# Substitutions in a nanobody against serine arginine-rich splicing factor 4-like isoform X14

The target was serine arginine-rich splicing factor 4-like isoform X14, from Otomorpha.

Target sequence, possibly a single domain: MQDAVTETGRWAFPLPCGVFQKKVLSLLLDIRHRLKETQPASSAVHIERMDTMEDFELQEQSLSDAQAFDTLVLQISRIGGRNTKDCAHKVLDRLFTNSLMAKFNLKGKGKRGKRPLEGTKVYRAIQEGIMKFDKAATEEFIKGSVAEHLKHAPQRTGGGGFSMP

Starting nanobody, numbered sequentially along the chain: QVQLVETGGGLVQAGGSLRLSCVASGGTSSVSVFGWFRQAPGKERDFVAGIRTNKRRIYYQDSVKGRFTISRDNAKNTVYLQMNSLKPEDTAVYYCKALFLTAYDPFYFSEVWGRGTLVTVSS

The predicted pose of the binder on its target:
């Protein structure tokens, strides 16, 4: 498709309407294609959700590798949320099923039958990922948000019915 | 009391292959999670690969993906590590780790380590 040309060369325009539309659309498609080529290989968060304590322990072991830890922190930082509390809840929901989440509390001391999440490499990755995303987030607020979401997990598995077919 | 015995280590040239085995014995319950770790001279012990009972969830360290394959035989309580395309940087003592449940606390796994097996990859 050629541009309109005048003998004076000052005015390459106006183009006929159909020629203009085709040229603009062609340029937009080329721009869109170029933008797709310059995007990172994938912007989607690829976190395999943990459903059992075996899944958790396997993930925890894998995080002894510093590269794996940093990758998980980065993946968590990309989950996002409207605020710190929403982000913490979305991160937990992405990483854990409700049935697994119900087996944890944050600190664990003084409560039988629950695994403490604080002190694990998984929790450290959650904390670092949220703080990387949300510069206003504090450790204390993240702890509170996580503890609240963990506390309510049994209600979501046992009484809610929302996630069951 | 669960005991782990690793076998299959040795000397191999770069580009070669080895297969490590780790047998768990002495316990009444099956192993829930097997892991392979390695420790190079002067370094801390690094995670290499891990596998759970149903074999659906497998993790690998990034540097070994595509070269190493973890598998398990639940009937024999055995985990394997097939190591292909070996490089000198894979030289380390390889340790097997097993996690299993105890009767006292169903939310914590007991862990046991093997003695390790030396893998040396020469250039």
């Amino acid at each position: 498709m050629q541009d309109a040309v005048t003998e004076t060369g000052r005015w390459a325009f106006p183009l006929p309407c159909g020629v203009f539309q085709k040229k603009v659309l062609s340029l937009l498609l080329d721009i869109r294609h170029r933008l797709k080529e310059t995007q990172p290989a994938s912007s989607a968060v690829h976190i395999e959700r943990m459903d059992t304590m075996e899944d958790f322990e396997l993930q925890e072991q894998s995080l002894s590798d510093a590269q794996a830890f940093d990758t998980l922190v980065l993946q968590i930082s990309r989950i996002g949320g409207r605020n710190t509390k929403d982000c913490a809840h979305k991160v937990l929901d992405r990483l854990f099923t409700n049935s697994l989440m119900a087996k944890f509390n944050l600190k664990g001391k003084g409560k039988r039958g629950k695994r403490p999440l604080e002190g694990t490499k998984v929790y450290r990755a959650i904390q670092e990922g949220i703080m990387k995303f949300d510069k206003a987030a504090t450790e204390e607020f993240i702890k509170g948000s996580v503890a609240e979401h963990l506390k309510h997990a049994p209600q979501r598995t046992g009484g809610g019915g929302f996630s069951m077919p | 009391q669960v005991q782990l015995v690793e076998t299959g280590g040795g000397l191999v040239q770069a580009g070669g292959s080895l297969r490590l085995s780790c047998v768990a014995s002495g316990g009444t319950s099956s192993v829930s999670v097997f892991g392979w770790f390695r420790q190079a001279p002067g370094k801390e012990r690094d995670f290499v690969a891990g596998i759970r009972t149903n074999k659906r969830r497998i993790y690998y360290q990034d540097s070994v993906k595509g070269r190493f394959t973890i598998s398990r035989d639940n009937a024999k309580n055995t985990v394997y590590l097939q190591m292909n395309s070996l490089k000198p940087e894979d030289t380390a003592v390889y340790y097997c780790k097993a996690l299993f449940l105890t009767a006292y606390d169903p939310f914590y796994f007991s862990e046991v380590w093997g003695r390790g097996t030396l893998v040396t990859v020469s250039s």

All structures and binding outcomes described here were predicted by computation, and none was measured in an assay.

## Trial 1: G50W, R57K and I58F

Together, the CDR2 substitutions G50W, R57K and I58F were predicted to impair binding severely. Binder R57 had formed salt bridges with target E48 and D55, G50 had grazed target L58, and I58 had lacked a stable contact. The variant could not be placed reliably, leaving the responsible substitution unknown.

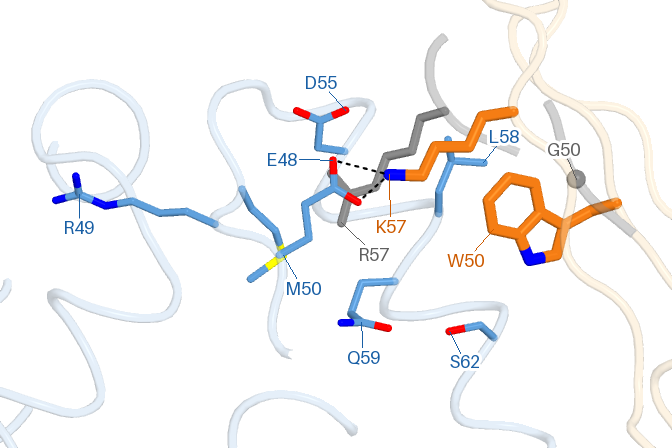
R57K and G50W, with old side chains in gray, new ones in orange, and target residues including E48, D55 and L58 in blue. Here and below, any dashes link polar atoms that lie close in one sampled model; a bond that most other predictions lack is treated as absent in the text.

## Trial 2: D105N

D105N in CDR3 improved predicted binding, and the variant became the incumbent, the design on which further trials built. Neither side chain contacted the target steadily, so contacts did not explain the gain.

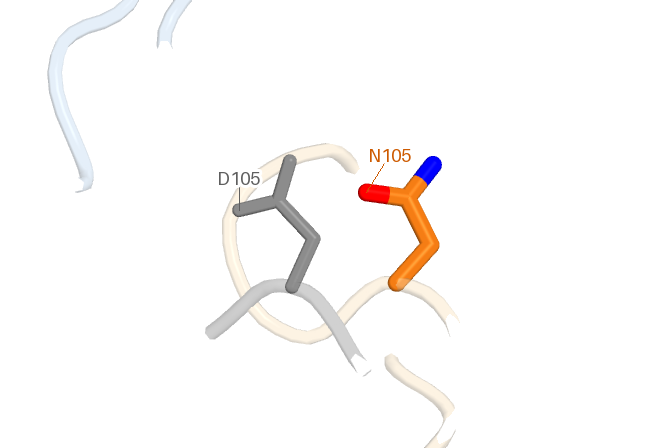
D105N, with no target residue close enough to draw.

## Trial 3: T53L

T53L in CDR2 produced a large predicted loss. The threonine had hydrogen-bonded to target E54, whereas the leucine variant had no dependable bound model. Replacing a small hydroxyl-bearing group with hydrocarbon bulk probably suited the neighboring carboxylate poorly.

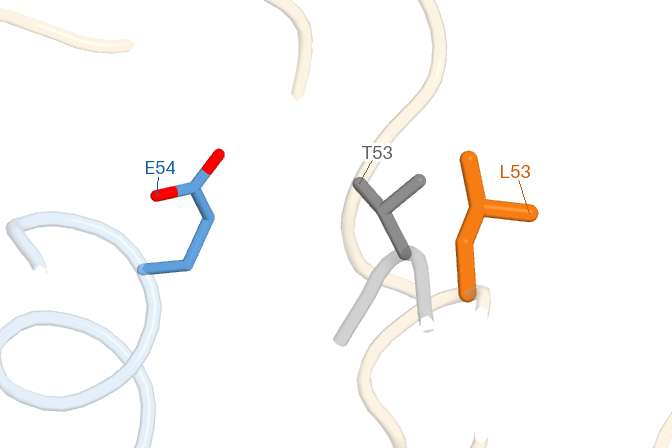
T53L beside target E54.

## Trial 4: R57M

R57M in CDR2 was computed to be strongly unfavorable. Arginine had paired with target E48 and D55, hydrogen-bonded to the E48 backbone and rested against L58. Uncharged methionine cannot form salt bridges, which may explain why no convincing complex emerged.

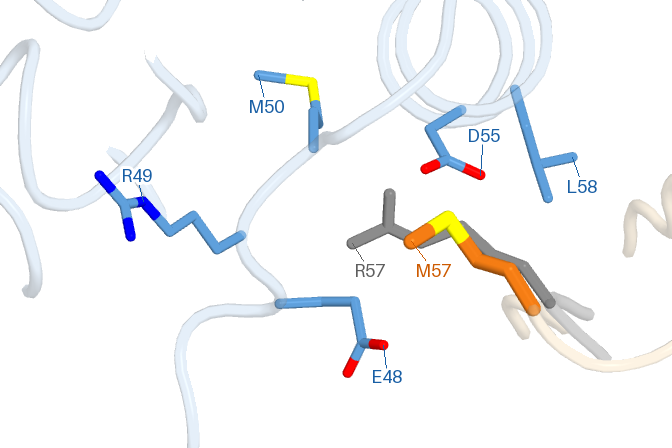
R57M near target E48, R49, D55 and L58.

## Trial 5: S32I and Y108A

Combining S32I in CDR1 with Y108A in CDR3 gave a far poorer predicted binder. S32 had touched target E54, while Y108 had lain against target R115 and P116 and hydrogen-bonded to the K114 backbone. The variant's placement was uncertain, and either added bulk or the missing ring could have been responsible.

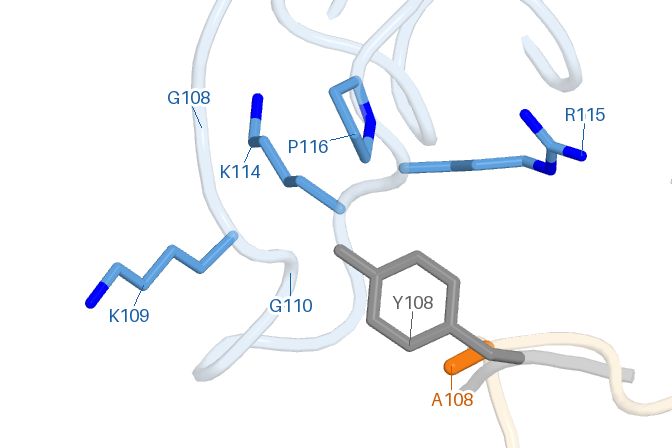
Y108A, overlaid on the earlier pose, near target K114, R115 and P116.

## Trial 6: R52E

Predicted binding was sharply reduced by R52E in CDR2. Arginine had hydrogen-bonded to target T52 and formed salt bridges with E54 and D55. The variant yielded no reliable complex, plausibly because those two acids repelled the glutamate.

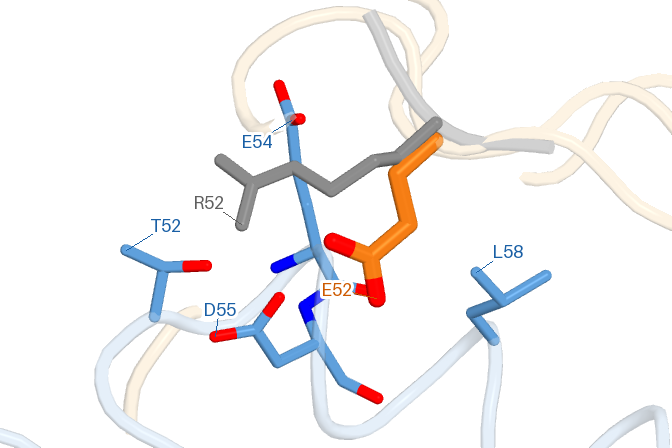
R52E, overlaid on the earlier pose, near target T52, E54, D55 and L58.

## Trial 7: G50I

G50I in CDR2 was predicted to impair binding greatly. Glycine had only brushed target L58, yet the isoleucine variant had no well-defined binding mode. As with the tryptophan in trial 1, there may have been too little room for a large side chain.

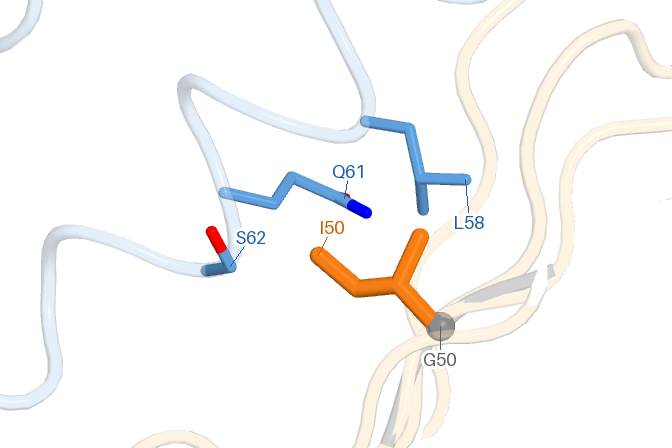
G50I near target L58, Q61 and S62.

## Trial 8: Y59Q

Y59Q in CDR2 left predicted binding essentially unchanged and was not kept. Tyrosine had contacted target L58, Q59 and S62, whereas glutamine reached only L58. Binder R57 gained a hydrogen bond to target Q59, perhaps replacing the tyrosine's, but lost its salt bridge to target D55.

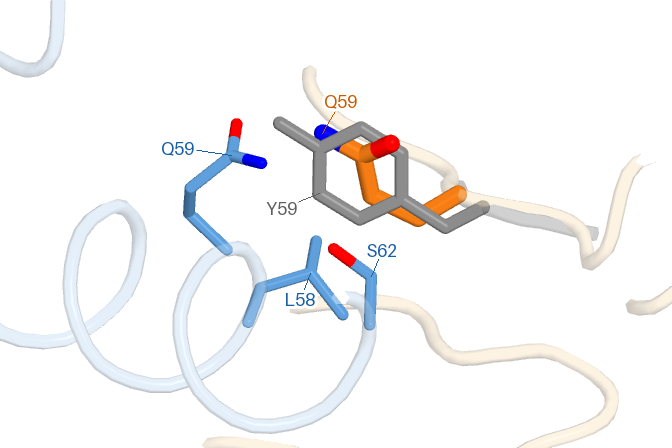
Y59Q beside target L58, Q59 and S62.

## Trial 9: F107N

F107N in CDR3 brought a predicted gain and was carried forward. Phenylalanine had leaned on target R112 and G113, while asparagine contacted K103 and G113 and hydrogen-bonded to the G113 backbone. That bond may have helped in this background, although binder R57 lost its bond to the target E48 backbone and binder D62 approached the like-charged target D65.

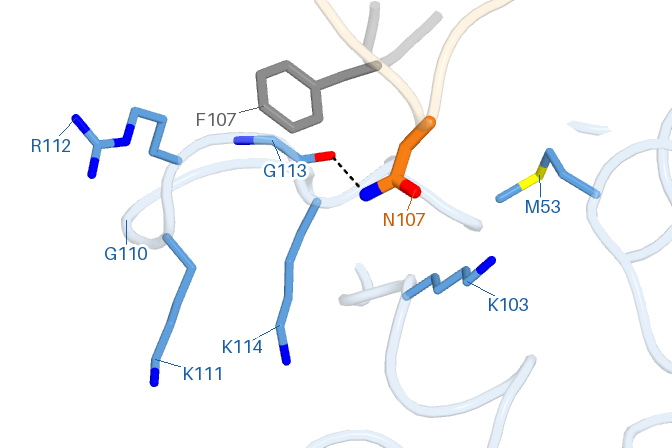
F107N near target K103, R112 and G113.

## Trial 10: R52L and F109L

R52L in CDR2 with F109L in CDR3 made a better predicted binder and the new incumbent. L52 gave up arginine's hydrogen bond to target T52 and salt bridge to D55, and fitted against helical residues E54, D55 and L58. L109 retained phenylalanine's contacts with target M53, E54 and E57.

Elsewhere, binder Q61 met target D65, and binder N105 hydrogen-bonded to the target G113 backbone. Neither substitution could be credited alone, but positive charge at position 52 appeared dispensable.

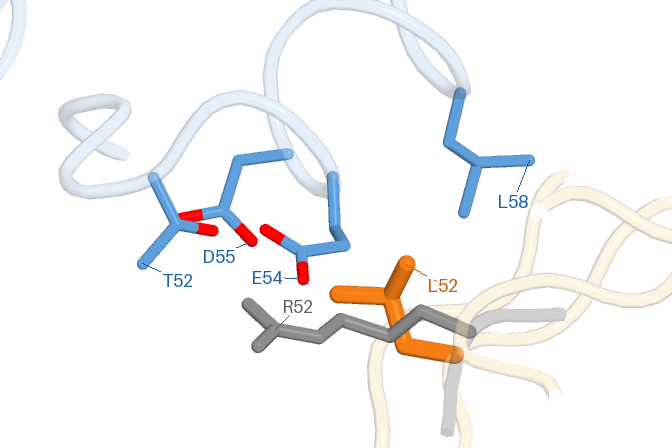
R52L near target T52, E54, D55 and L58.

## Trial 11: N107E

N107E in CDR3 was computed to be highly unfavorable. Glutamate still touched target G113 but lost asparagine's contacts with K103 and K114, and the hydrogen bonds from binder positions 105 and 107 to the G113 backbone disappeared. A carboxylate's inability to donate hydrogen bonds may have outweighed any attraction to the nearby lysines.

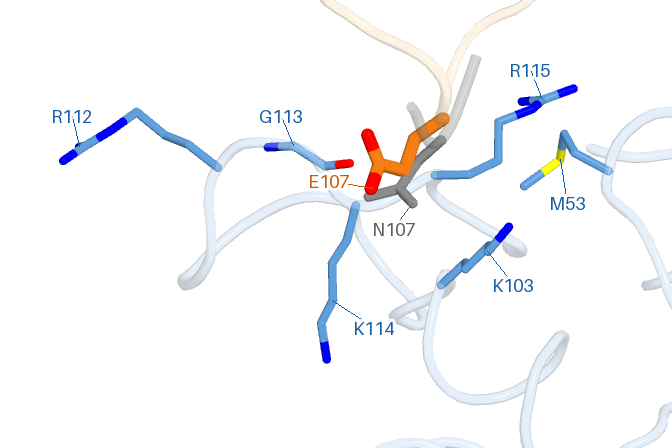
N107E near target K103, G113 and K114.

## Trial 12: V33I, N54R and L109F

V33I in CDR1, N54R in CDR2 and the CDR3 reversion L109F were jointly predicted to improve binding, and all entered the incumbent. The larger I33 added target E57 to valine's contacts with E54 and L58. F109 kept leucine's partners, and binder position 54 had no stable contact before or after.

Binder N107 also reached target M53, while binder F37 and N105 lost their contacts with target Q61 and G113, respectively. Fuller packing against the helix was a plausible cause, but individual contributions were not separated.

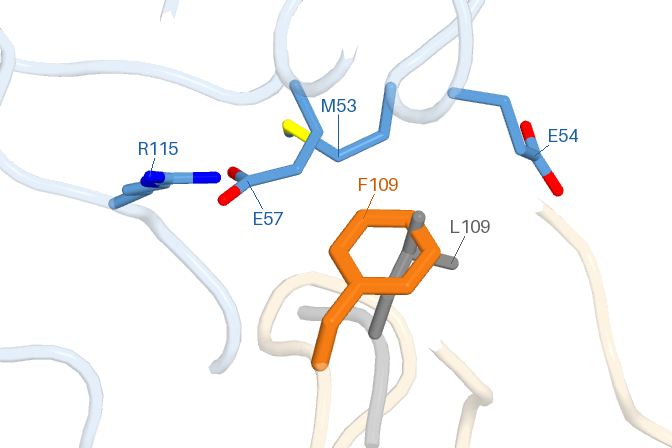
L109F near target M53, E54, E57 and R115.

## Trial 13: Y104D

With Y104D in CDR3, predicted binding was about the same, and the incumbent stood. Neither residue engaged the target consistently, which probably explained the tolerance.

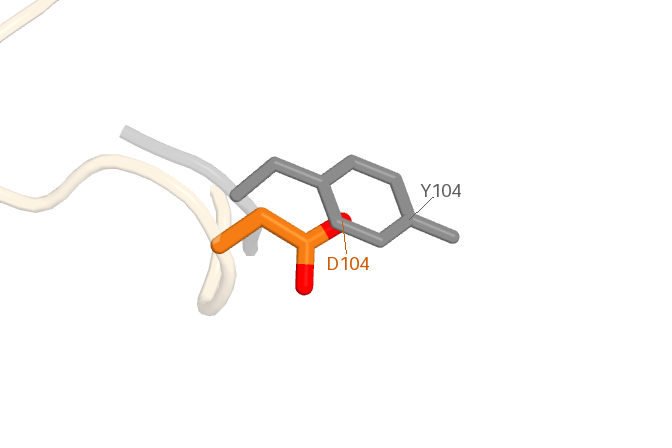
Y104D, with no target residue near enough to show.

## Trial 14: L52Q, L99P and Y108N

A large predicted loss followed L52Q in CDR2 with L99P and Y108N in CDR3. L52 had covered target E54, D55 and L58, L99 had met target E57, and Y108 had met target R115. No trustworthy pose remained. Lost packing or distortion of the loop by proline could each have contributed.

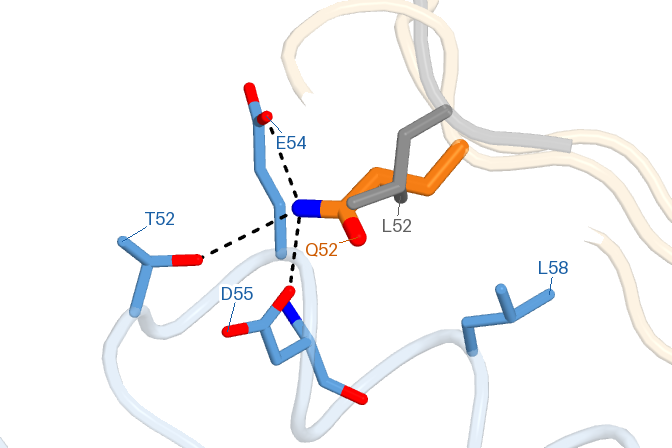
L52Q near target T52, E54, D55 and L58.

## Trial 15: G50R

G50R in CDR2 gave a much poorer predicted binder. Glycine had lightly touched target L58, and the variant could not be positioned with confidence. Aromatic, aliphatic and charged replacements had now all accompanied large losses, suggesting a limit on size.

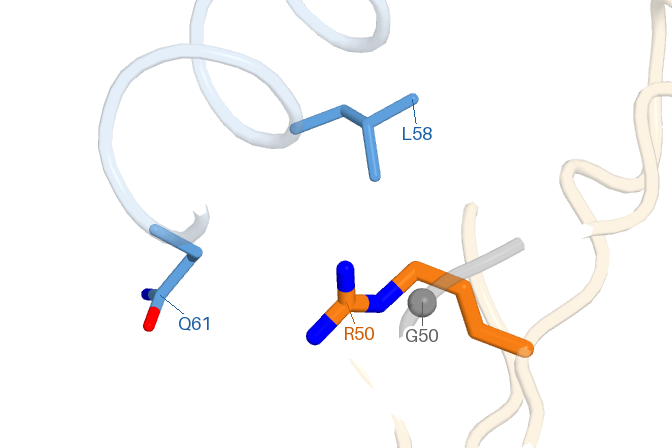
G50R near target L58 and Q61.

## Trial 16: I33V, Y108I and F109W

I33V in CDR1 with Y108I and F109W in CDR3 greatly reduced predicted binding. V33 kept target L58 but lost E54 and E57, and I108 lost tyrosine's contact with target R115. W109 kept its partners and added a hydrogen bond to target E57, while binder N107 gained bonds to the target K114 and R115 backbone but lost M53. The added hydrogen bonds apparently did not offset the diminished packing.

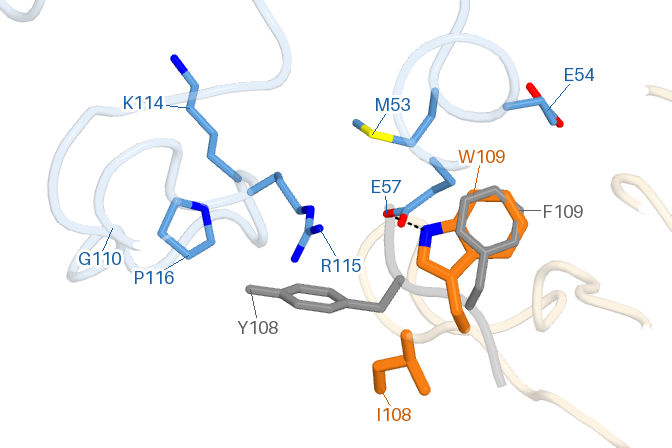
F109W and Y108I near target M53, E54, E57, R115 and P116.

## Trial 17: R57N and N105T

R57N in CDR2 with N105T in CDR3 was computed to be unfavorable. The short N57 only skimmed target D55 and L58, forfeiting arginine's salt bridges and its hydrogen bonds to the target E48 and R49 backbone. Binder I33 also lost target L58. Position 105 had no steady contact in either design, making R57N the likelier cause.

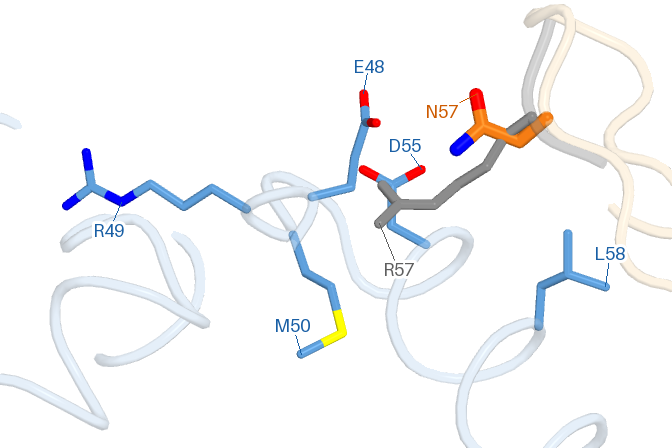
R57N near target E48, R49, D55 and L58.

## Trial 18: N107F

The CDR3 reversion N107F was predicted to be roughly neutral and was not adopted. Phenylalanine lost the hydrogen bond to target G113 but spread across K103, G113, K114 and R115, bonding to R115 through its own backbone. Binder L99 lost target E57. Asparagine's advantage in trial 9 therefore seemed to depend on the surrounding sequence.

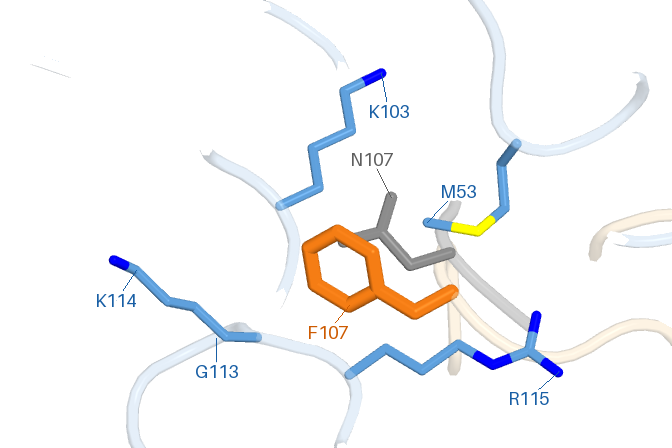
N107F, with the earlier binder overlaid on the new pose, near target K103, G113, K114 and R115.

## The design carrying V33I, R52L, N54R, D105N and F107N

The incumbent from trial 12 was the best overall. It was a far better predicted binder than the starting nanobody, and its interface was modelled with confidence.

Final sequence: QVQLVETGGGLVQAGGSLRLSCVASGGTSSVSIFGWFRQAPGKERDFVAGILTRKRRIYYQDSVKGRFTISRDNAKNTVYLQMNSLKPEDTAVYYCKALFLTAYNPNYFSEVWGRGTLVTVSS

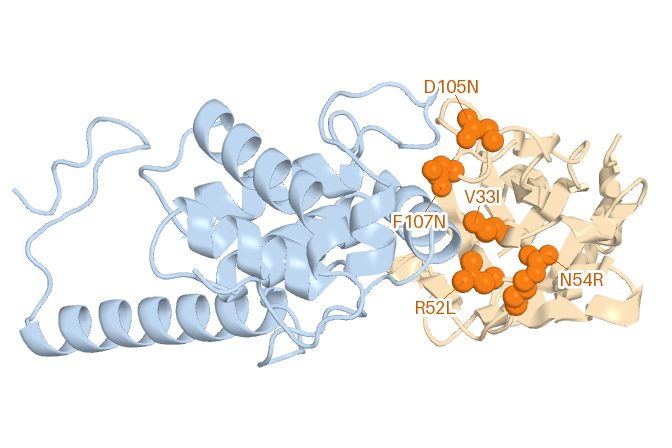
The final complex, with the target in pale blue, the binder in pale orange and side chains that differ from the start as orange spheres.

## What the predictions favored

The predictions favored hydrophobic packing against the target's helical M53, E54, E57 and L58, supplied by binder I33, L52, L99 and F109. They also favored arginine at binder position 57, long enough to pair with target E48 and D55, and threonine over leucine at 53. Facing the target loop around G113 to R115, binder position 107 accepted asparagine or phenylalanine. Tyrosine appeared preferable at 108, although it was never replaced alone. Asparagine was favored over aspartate at 105 for unclear reasons, while positions 59 and 104 tolerated the substitutions tried.

The predictions argued against bulk at binder position 50, glutamate at 52 or 107, and giving up established packing in exchange for extra hydrogen bonds.